The target is the ribosomal processing cysteine protease Prp from Bombilactobacillus.

Target sequence: MILAQFWRNKSQQVVALEITGHADAGPYGQDIVCAAVSAVTIGTINSLQQIAHANPQVQEDSEAGGYLKCRVDYQSLTKVQDLIAAQTLMLHCCQTIQAIATNYADFIQVKIEDFSS

Starting nanobody, numbered sequentially along the chain: EVQLVESGGGLVQAGGSLRLFCAASGFPFRFYAMAWLRQAPGKRREWVATIGAFGSTFYADSVKDRFTISRDNAKNTVSLQMNSLKPEDTAIYFCARGAPNGELRSLSGRDYWGQGTQVTVSS

Predicted structure:
């Protein structure tokens, strides 16, 4: 079971993601979900650097099953266009992974945490 | 035609509060960063606060924790809540639109601003 967890700030903007777990051994669907989640998350991290000129904080674990955490500090951005791009990329990532989970609920679960008080 | 109209200024005693408003028209407001600038007598215009299209906020150190910038995309308005006002806050306050290549934390890249509204803080 893959767990995709997202955090939103009080303005409802996605500021972090964490992908944990390994889809349990099984027939088809597990490899597809792992590949799709990896493509979206790696692509998002690369675009944060290349398009938004952000410096995302990325944590990886060398263990089998893939651990990935990515955090973006919007306050560190200096250009208007880079702020919009970074926030759009993180939102797009969250929405795309939610769509994957809708179609593959046996293999992936999504959680969204709000930091608002 | 792009228009930014500031209001809400006035005379207030030190320690008091004011709320400024900026009515925006003539452009797709929700997609732009917006800012407040100010100019005190005999001084250069300075950046006060910025709000991004998605609501992220940025403040000059001199006003941090005293001022709050906000936006209402349904009404095309930006506001600035100013608390704990000091005589040093006396200035003409301008609403400004941010260009895409502009800076979030400075005057650079503001591609339009309004006529301004006077804020006077008496001691």
């Amino acid at each position: 079971m893959i767990l995709a967890q997202f955090w939103r700030n009080k303005s409802q903007q996605v500021v972090a993601l964490e992908i944990t777990g390994h889809a349990d051994a099984g027939p088809y669907g597990q490899d597809i979900v792992c590949a799709a989640v990896s493509a979206v998350t790696i692509g998002t991290i690369n675009s944060l650097q290349q398009i938004a000129h952000a410096n995302p904080q990325v944590q990886e674990d060398s263990e089998a099953g893939g651990y990935l955490k990515c955090r973006v500090d919007y306050q560190s951005l200096t250009k208007v266009q880079d702020l919009i791009a970074a926030q759009t990329l993180m939102l797009h990532c969250c929405q795309t992974i939610q769509a994957i989970a809708t179609n593959y609920a046996d293999f992936i679960q999504v959680k969204i945490e709000d930091f608002s008080s | 035609e792009v228009q930014l109209v500031e209001s809400g200024g006035g005379l207030v005693q030190a320690g008091g509060s004011l709320r400024l408003f900026c009515a925006a028209s003539g452009f797709p407001f929700r997609f732009y960063a917006m800012a407040w600038l100010r100019q005190a007598p005999g001084k250069r215009r300075e950046w006060v606060a910025t709000i991004g299209a998605f609501g992220s906020t940025f403040y000059a150190d001199s006003v941090k924790d005293r001022f709050t910038i906000s936006r209402d995309n349904a009404k095309n308005t930006v506001s600035l809540q100013m608390n704990s006002l000091k005589p040093e806050d006396t200035a003409i306050y301008f609403c400004a639109r941010g260009a895409p290549n502009g800076e979030l934390r400075s005057l650079s890249g503001r591609d339009y601003w309004g006529q301004g509204t006077q804020v006077t803080v008496s001691s």

Everything said here about structures and binding comes from computational prediction, with nothing measured.

Problem: Step 1 is R110I. The binder's Arg110, in CDR3, has no lasting contact with the target. Can I order this mutation without worrying about losing binding?

Solution: Yes, predicted binding improves greatly. Ile110 has no lasting contact either, so the interface does not explain the gain. R110I is carried forward into the parent, the best design so far, on which each new step builds.

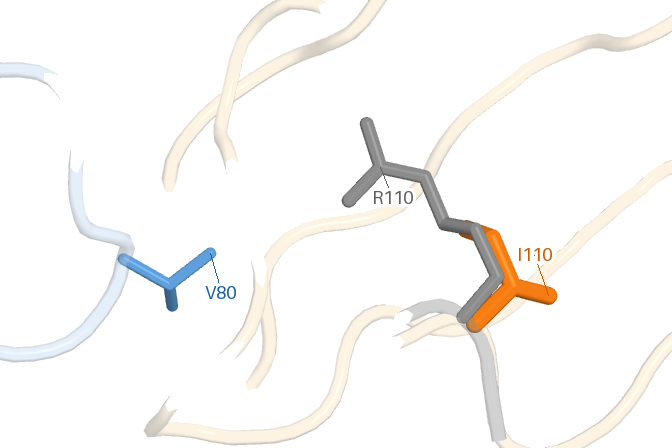
R110I near target Val80, with the old side chain in gray, the new one in orange and target residues in blue. Here and below, any dashes link polar atoms that lie close in one sampled model; the text counts only contacts that most of the models share.

Problem: Step 2 pairs S56I with P100E. In the binder's CDR2, Ser56 hydrogen bonds to target Gln13 and Gln87 and rests against Leu83. In CDR3, Pro100 shares a backbone-to-backbone hydrogen bond with target Gln81. Does this variant bind less well than the parent?

Solution: Yes, it is predicted to bind far less well, and the parent stays. No reliable bound arrangement emerges. Isoleucine cannot make serine's side-chain hydrogen bonds, which may matter, but this step cannot separate the two mutations.

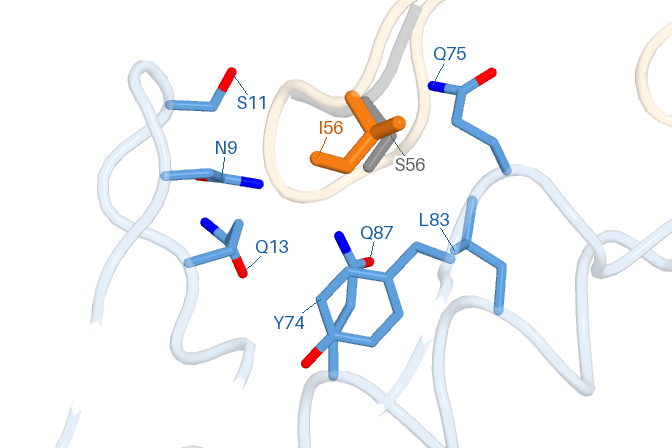
S56I among target residues including Gln13, Leu83 and Gln87.

Problem: Step 3 combines A53V and S56T in CDR2. Ala53 lies against target Ile84, while Ser56 bonds to target Gln13 and Gln87 and touches Leu83. Is the pair likely to harm binding?

Solution: No, it is predicted to help, and both mutations join the parent. Val53 still meets target Ile84, and Thr56 keeps only the bond to Gln87. Valine may fill the space by Ile84 better while threonine preserves a useful hydroxyl, though either mutation could account for the gain.

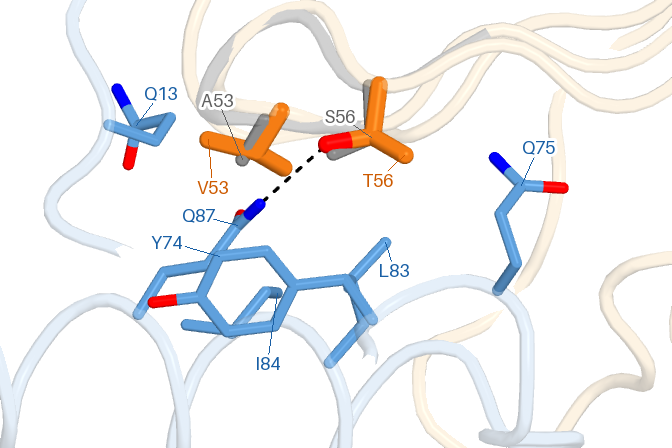
A53V and S56T with target Gln13, Leu83, Ile84 and Gln87.

Problem: Step 4 is G98I, at a CDR3 glycine with no consistent target contact. What does it do to the interaction?

Solution: It tightens the predicted interaction and is carried forward. Ile98 reaches target Val80, which the binder's Ala33 and Leu104 also touch. The likely benefit is a more complete nonpolar cover over that valine.

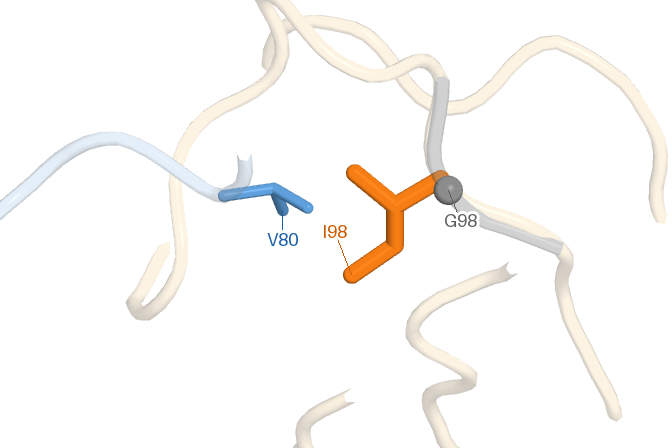
G98I beside target Val80.

Problem: Step 5 brings F58L and L104Y. Phe58 in CDR2 sits against target Gln75 and Leu83. Leu104 in CDR3 nestles among target Leu77, Thr78, Lys79, Val80 and Leu83, and its backbone bonds to that of Thr78. Can I order the pair without risking binding?

Solution: No, binding is expected to drop sharply, so neither is kept. The variant cannot be placed on the target with confidence. Tyrosine may be too bulky for the niche at 104, and leucine may cover too little at 58, but their effects are mixed here.

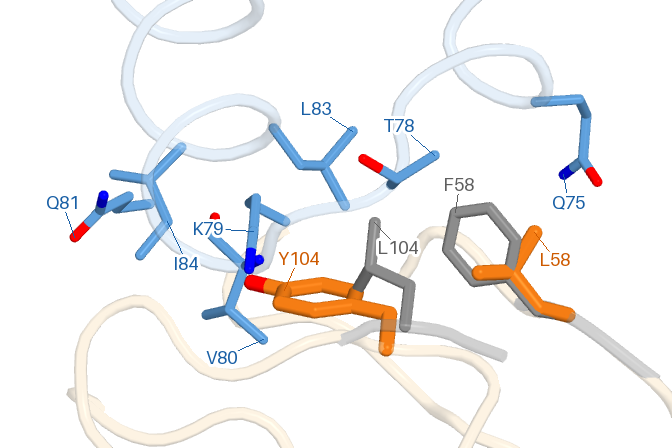
F58L and L104Y laid onto the parent's pose, with target Gln75, Thr78, Val80 and Leu83.

Problem: Step 6 is P100Y. The binder's Pro100 holds target Gln81 through a bond between their backbones. Does the tyrosine variant bind less well than the parent?

Solution: No, it is predicted to bind about as well, and the parent is unchanged. Tyr100 keeps the backbone bond and adds packing against target Gln81 and Ile84. That extra contact brings no clear gain, which suggests that the backbone does the useful work here.

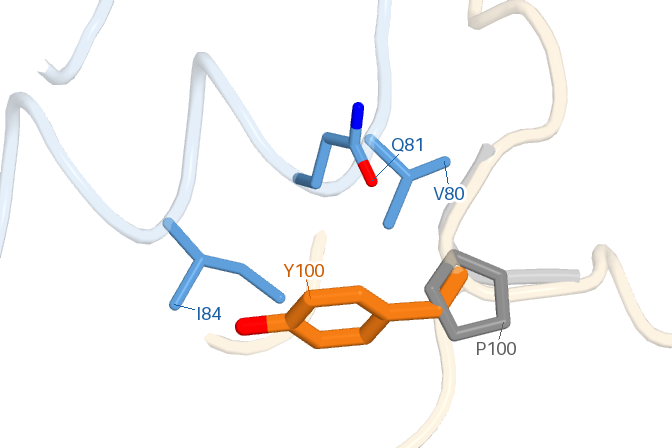
P100Y with target Val80, Gln81 and Ile84.

Problem: Step 7 is E103L. In the parent, Glu103 of CDR3 only grazes target Thr78 and Lys79. Is the mutation likely to be harmful?

Solution: Yes, the predicted harm is large, and Glu103 stays. The binder adopts a different pose, with Leu103 against target Ile42 and Ile45. Glu103 forms a salt bridge with target Lys79 in the starting design, so its charge may help orient the loop, whereas leucine may favor another greasy patch.

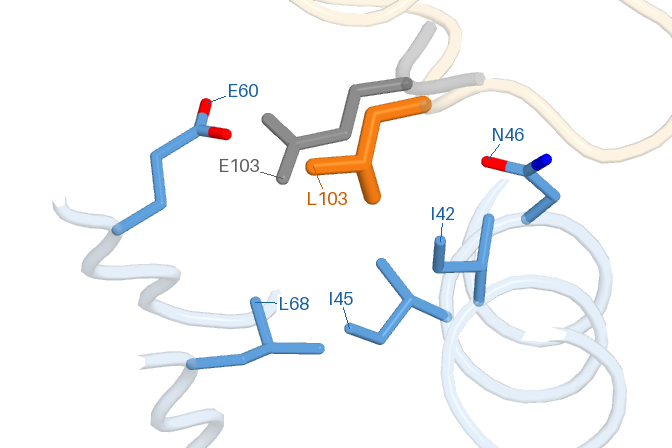
E103L with the parent laid onto the variant's pose, near target Ile42, Ile45 and Asn46.

Problem: Step 8 joins T57Y and P100Q. The binder's Thr57 and Pro100 use their backbones to hydrogen bond to target Gln75 and Gln81, respectively. What does the pair do to the interaction?

Solution: It loosens the modelled interaction and is left behind. Tyr57 and Gln100 both keep those bonds, so the contacts neither explain the loss nor show which mutation causes it.

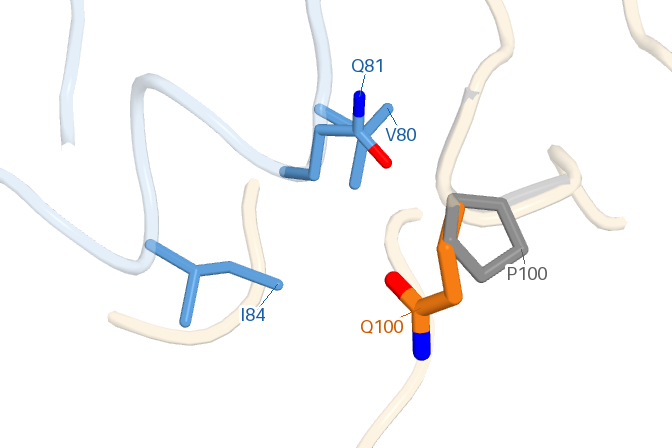
P100Q with target Val80, Gln81 and Ile84.

Problem: Step 9 is A99S, at a CDR3 alanine that just brushes target Val80. Can I order it without fear of losing binding?

Solution: Yes, binding is expected to hold steady. Ser99 brushes Val80 just as lightly, and its hydroxyl appears to find no partner on the target. With nothing gained, the parent keeps alanine.

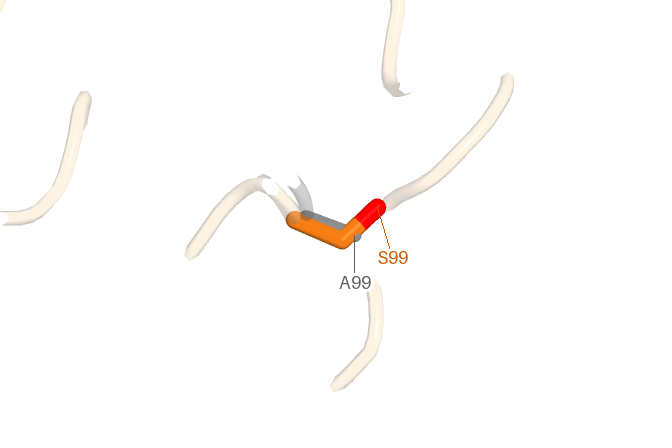
A99S, with no target residue close enough to draw.

Problem: Step 10 is F58L alone, replacing the binder ring that lies against target Gln75 and Leu83. Does this variant bind less well than the parent?

Solution: Yes, predicted binding is weaker, and Phe58 remains. Leu58 hardly reaches Gln75 and loses Leu83. Elsewhere, binder Thr56 settles against target Leu83, while binder Phe54 loses its packing on target Gln13. Leucine probably cannot match the ring's broad surface. The loss is smaller than in step 5, suggesting that L104Y adds damage there.

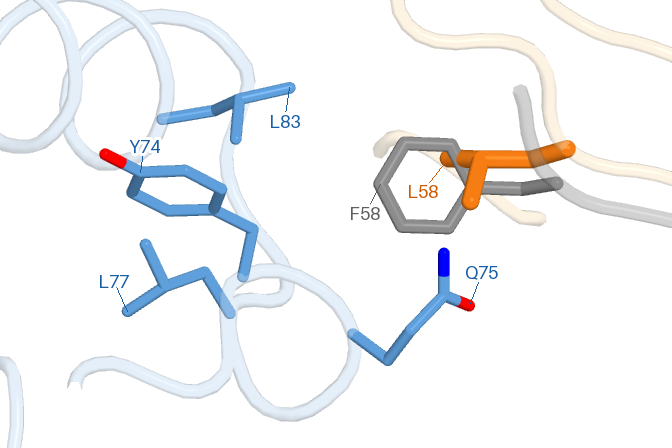
F58L with target Tyr74, Gln75, Leu77 and Leu83.

Problem: Step 11 is P100E alone, at the binder proline whose backbone pairs with that of target Gln81. Is it likely to hurt binding?

Solution: No, it is predicted to be neutral, and the parent stands. Glu100 makes the same backbone bond, again suggesting that the side chain matters little. This points to S56I as the likelier source of the loss in step 2, although the parent has changed since then.

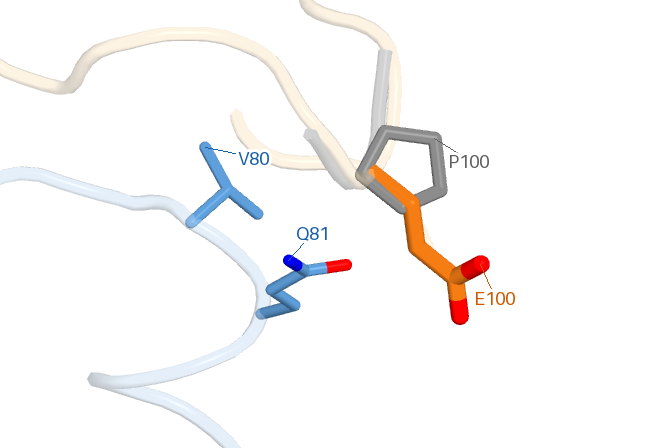
P100E with target Val80 and Gln81.

Problem: Step 12 puts G52W and T56V into CDR2. Gly52 is in faint contact with target Leu83, and Thr56 hydrogen bonds to target Gln87. How do these mutations affect the interaction?

Solution: They are predicted to loosen it severely, and both are dropped. No dependable pose is found. Tryptophan may crowd a spot where glycine fits, and valine has threonine's shape without its hydrogen-bonding hydroxyl. Either or both could be responsible.

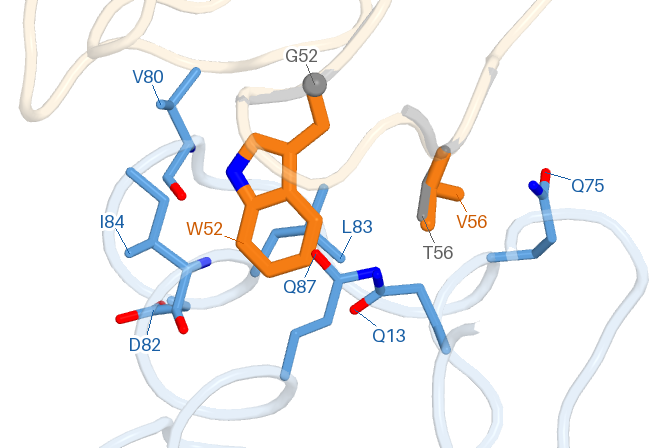
G52W and T56V laid onto the parent's pose, with target Gln13, Leu83, Ile84 and Gln87.

Problem: Step 13 combines F54I and G102Y. Phe54 in CDR2 spans target Gln13, Ile84 and Gln87, and Gly102 in CDR3 bonds backbone to backbone with target Val80. Can I order this variant and count on keeping binding?

Solution: No, predicted binding falls steeply, and the parent is retained. The binder's position becomes too uncertain to read contacts from. Isoleucine may cover less than the ring does, and tyrosine may obstruct the close backbone approach that glycine allows, but neither effect is isolated.

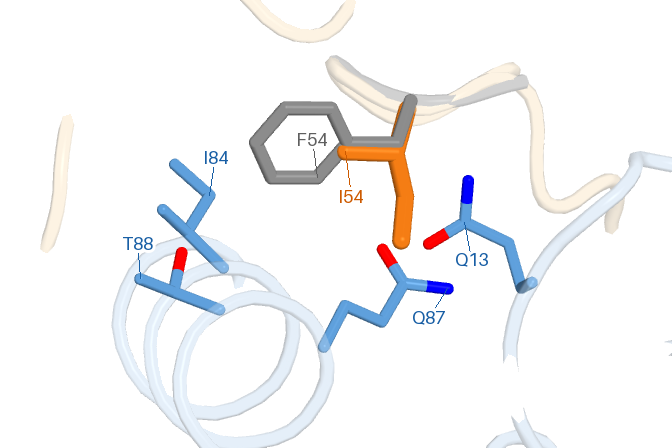
F54I laid onto the parent's pose, with target Gln13, Ile84, Gln87 and Thr88.

Problem: Step 14 is T57S. The binder's Thr57 reaches target Gln75 with a backbone hydrogen bond. Does the serine variant bind less well than the parent?

Solution: No, computed binding is about the same, so Thr57 stays. Ser57 preserves the bond, and the methyl group it lacks seems to contribute little to the interface.

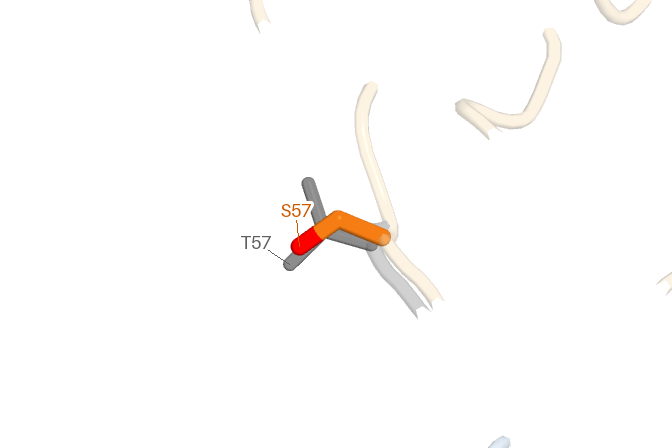
T57S, with no target residue near enough to be shown.

Problem: Step 15 is F58H, at the binder phenylalanine resting on target Gln75 and Leu83. Is it likely to be harmful to binding?

Solution: Yes, it is predicted to be very harmful and is not kept. His58 only skims those residues, and neighboring Thr57 loses its backbone bond to target Gln75. Histidine is aromatic but smaller and more polar. Taken with F58L, this suggests that the site needs both size and nonpolar character.

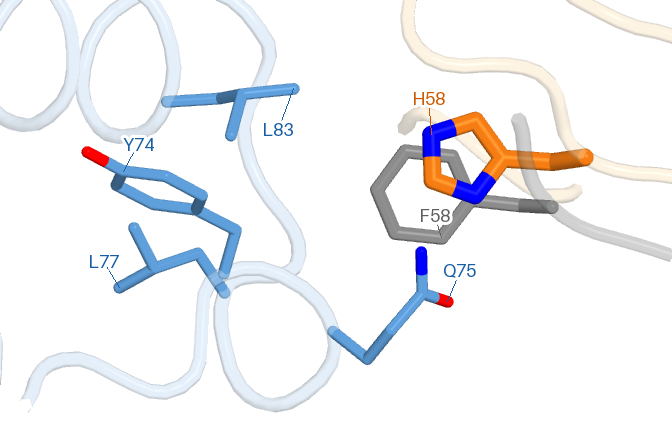
F58H with target Tyr74, Gln75, Leu77 and Leu83.

Problem: Step 16 is R105F. Arg105 in CDR3 hydrogen bonds to both the backbone and the side chain of target Gln75. What does the mutation do to the interaction?

Solution: It greatly weakens the predicted interaction, so Arg105 remains. Phe105 makes only glancing contact with target Gln75 and Leu77. Its ring has no hydrogen bond donors, and such light packing probably cannot make up for the lost bonds.

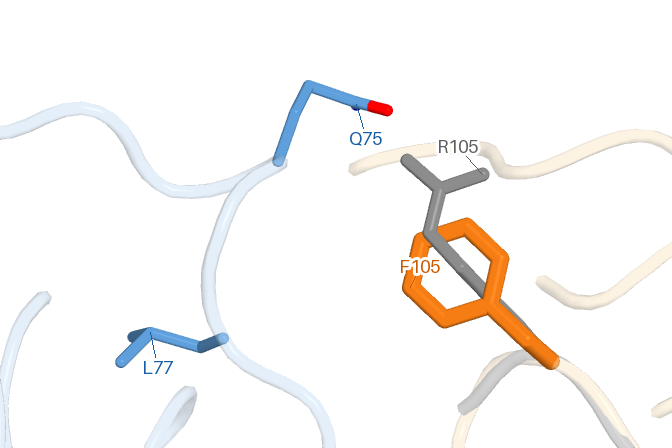
R105F with target Gln75 and Leu77.

Problem: Step 17 is F54V. The binder's Phe54 lies across target Gln13, Ile84 and Gln87. Does this variant bind less well than the parent?

Solution: Yes, it is predicted to bind less well, and Phe54 is retained. Val54 still touches target Gln13 and gains a backbone hydrogen bond to it, and binder Thr56 bonds to Gln13 too. However, position 54 no longer packs against Ile84 or Gln87. The ring's coverage of that helix seems to be worth more than the added bonds.

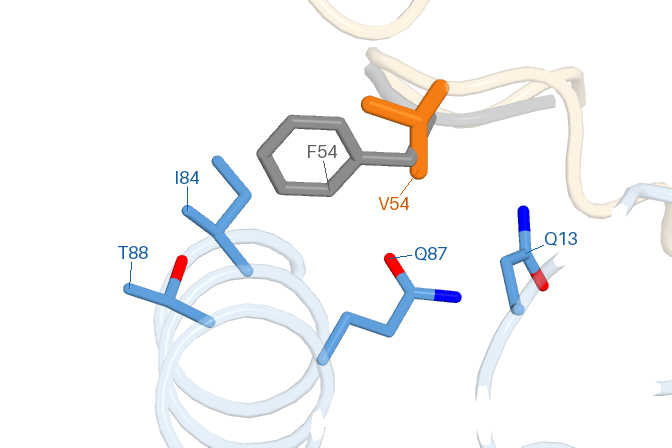
F54V with target Gln13, Ile84, Gln87 and Thr88.

The best design in the series is the parent from step 4, carrying A53V, S56T, G98I and R110I. It is predicted to bind far better than the start, with a confidently modelled interface.

Final sequence: EVQLVESGGGLVQAGGSLRLFCAASGFPFRFYAMAWLRQAPGKRREWVATIGVFGTTFYADSVKDRFTISRDNAKNTVSLQMNSLKPEDTAIYFCARIAPNGELRSLSGIDYWGQGTQVTVSS

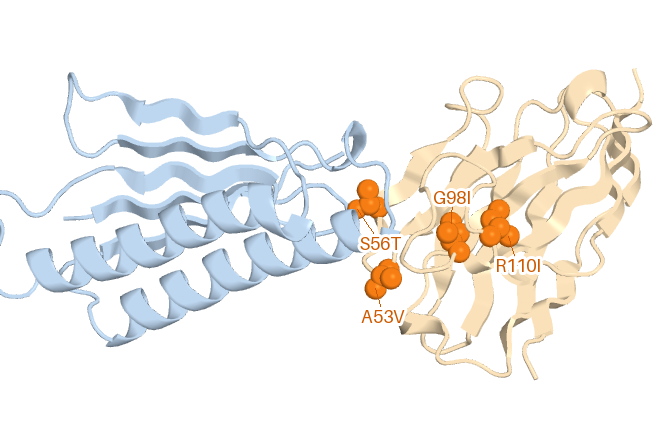
The whole final complex, with the target in pale blue, the binder in pale orange and side chains that differ from the start as orange spheres.

For this target, the predictions favor nonpolar cover over its helical residues Val80, Leu83 and Ile84. On the binder, that means phenylalanine at 54 and 58, isoleucine at 98 and probably leucine at 104, supported by Ala33 and Val53. Isoleucine is also strongly preferred to arginine at 110, for reasons the contacts do not reveal.

Around that patch, the predictions favor polar partners: Arg105 for target Gln75, probably a small hydroxyl side chain at 56 for target Gln87, and Glu103 near target Lys79. Binder positions 57, 100, 102 and 104 supply backbone hydrogen bonds. Serine at 57 or 99, and tyrosine or glutamate at 100, are tolerated without clear gain.

The predictions argue against shrinking either phenylalanine or putting a hydrophobic residue at 103 or 105. Removing the hydroxyl at 56 and placing bulky aromatics at 52, 57, 102 or 104 also look risky, though that evidence comes only from paired mutations.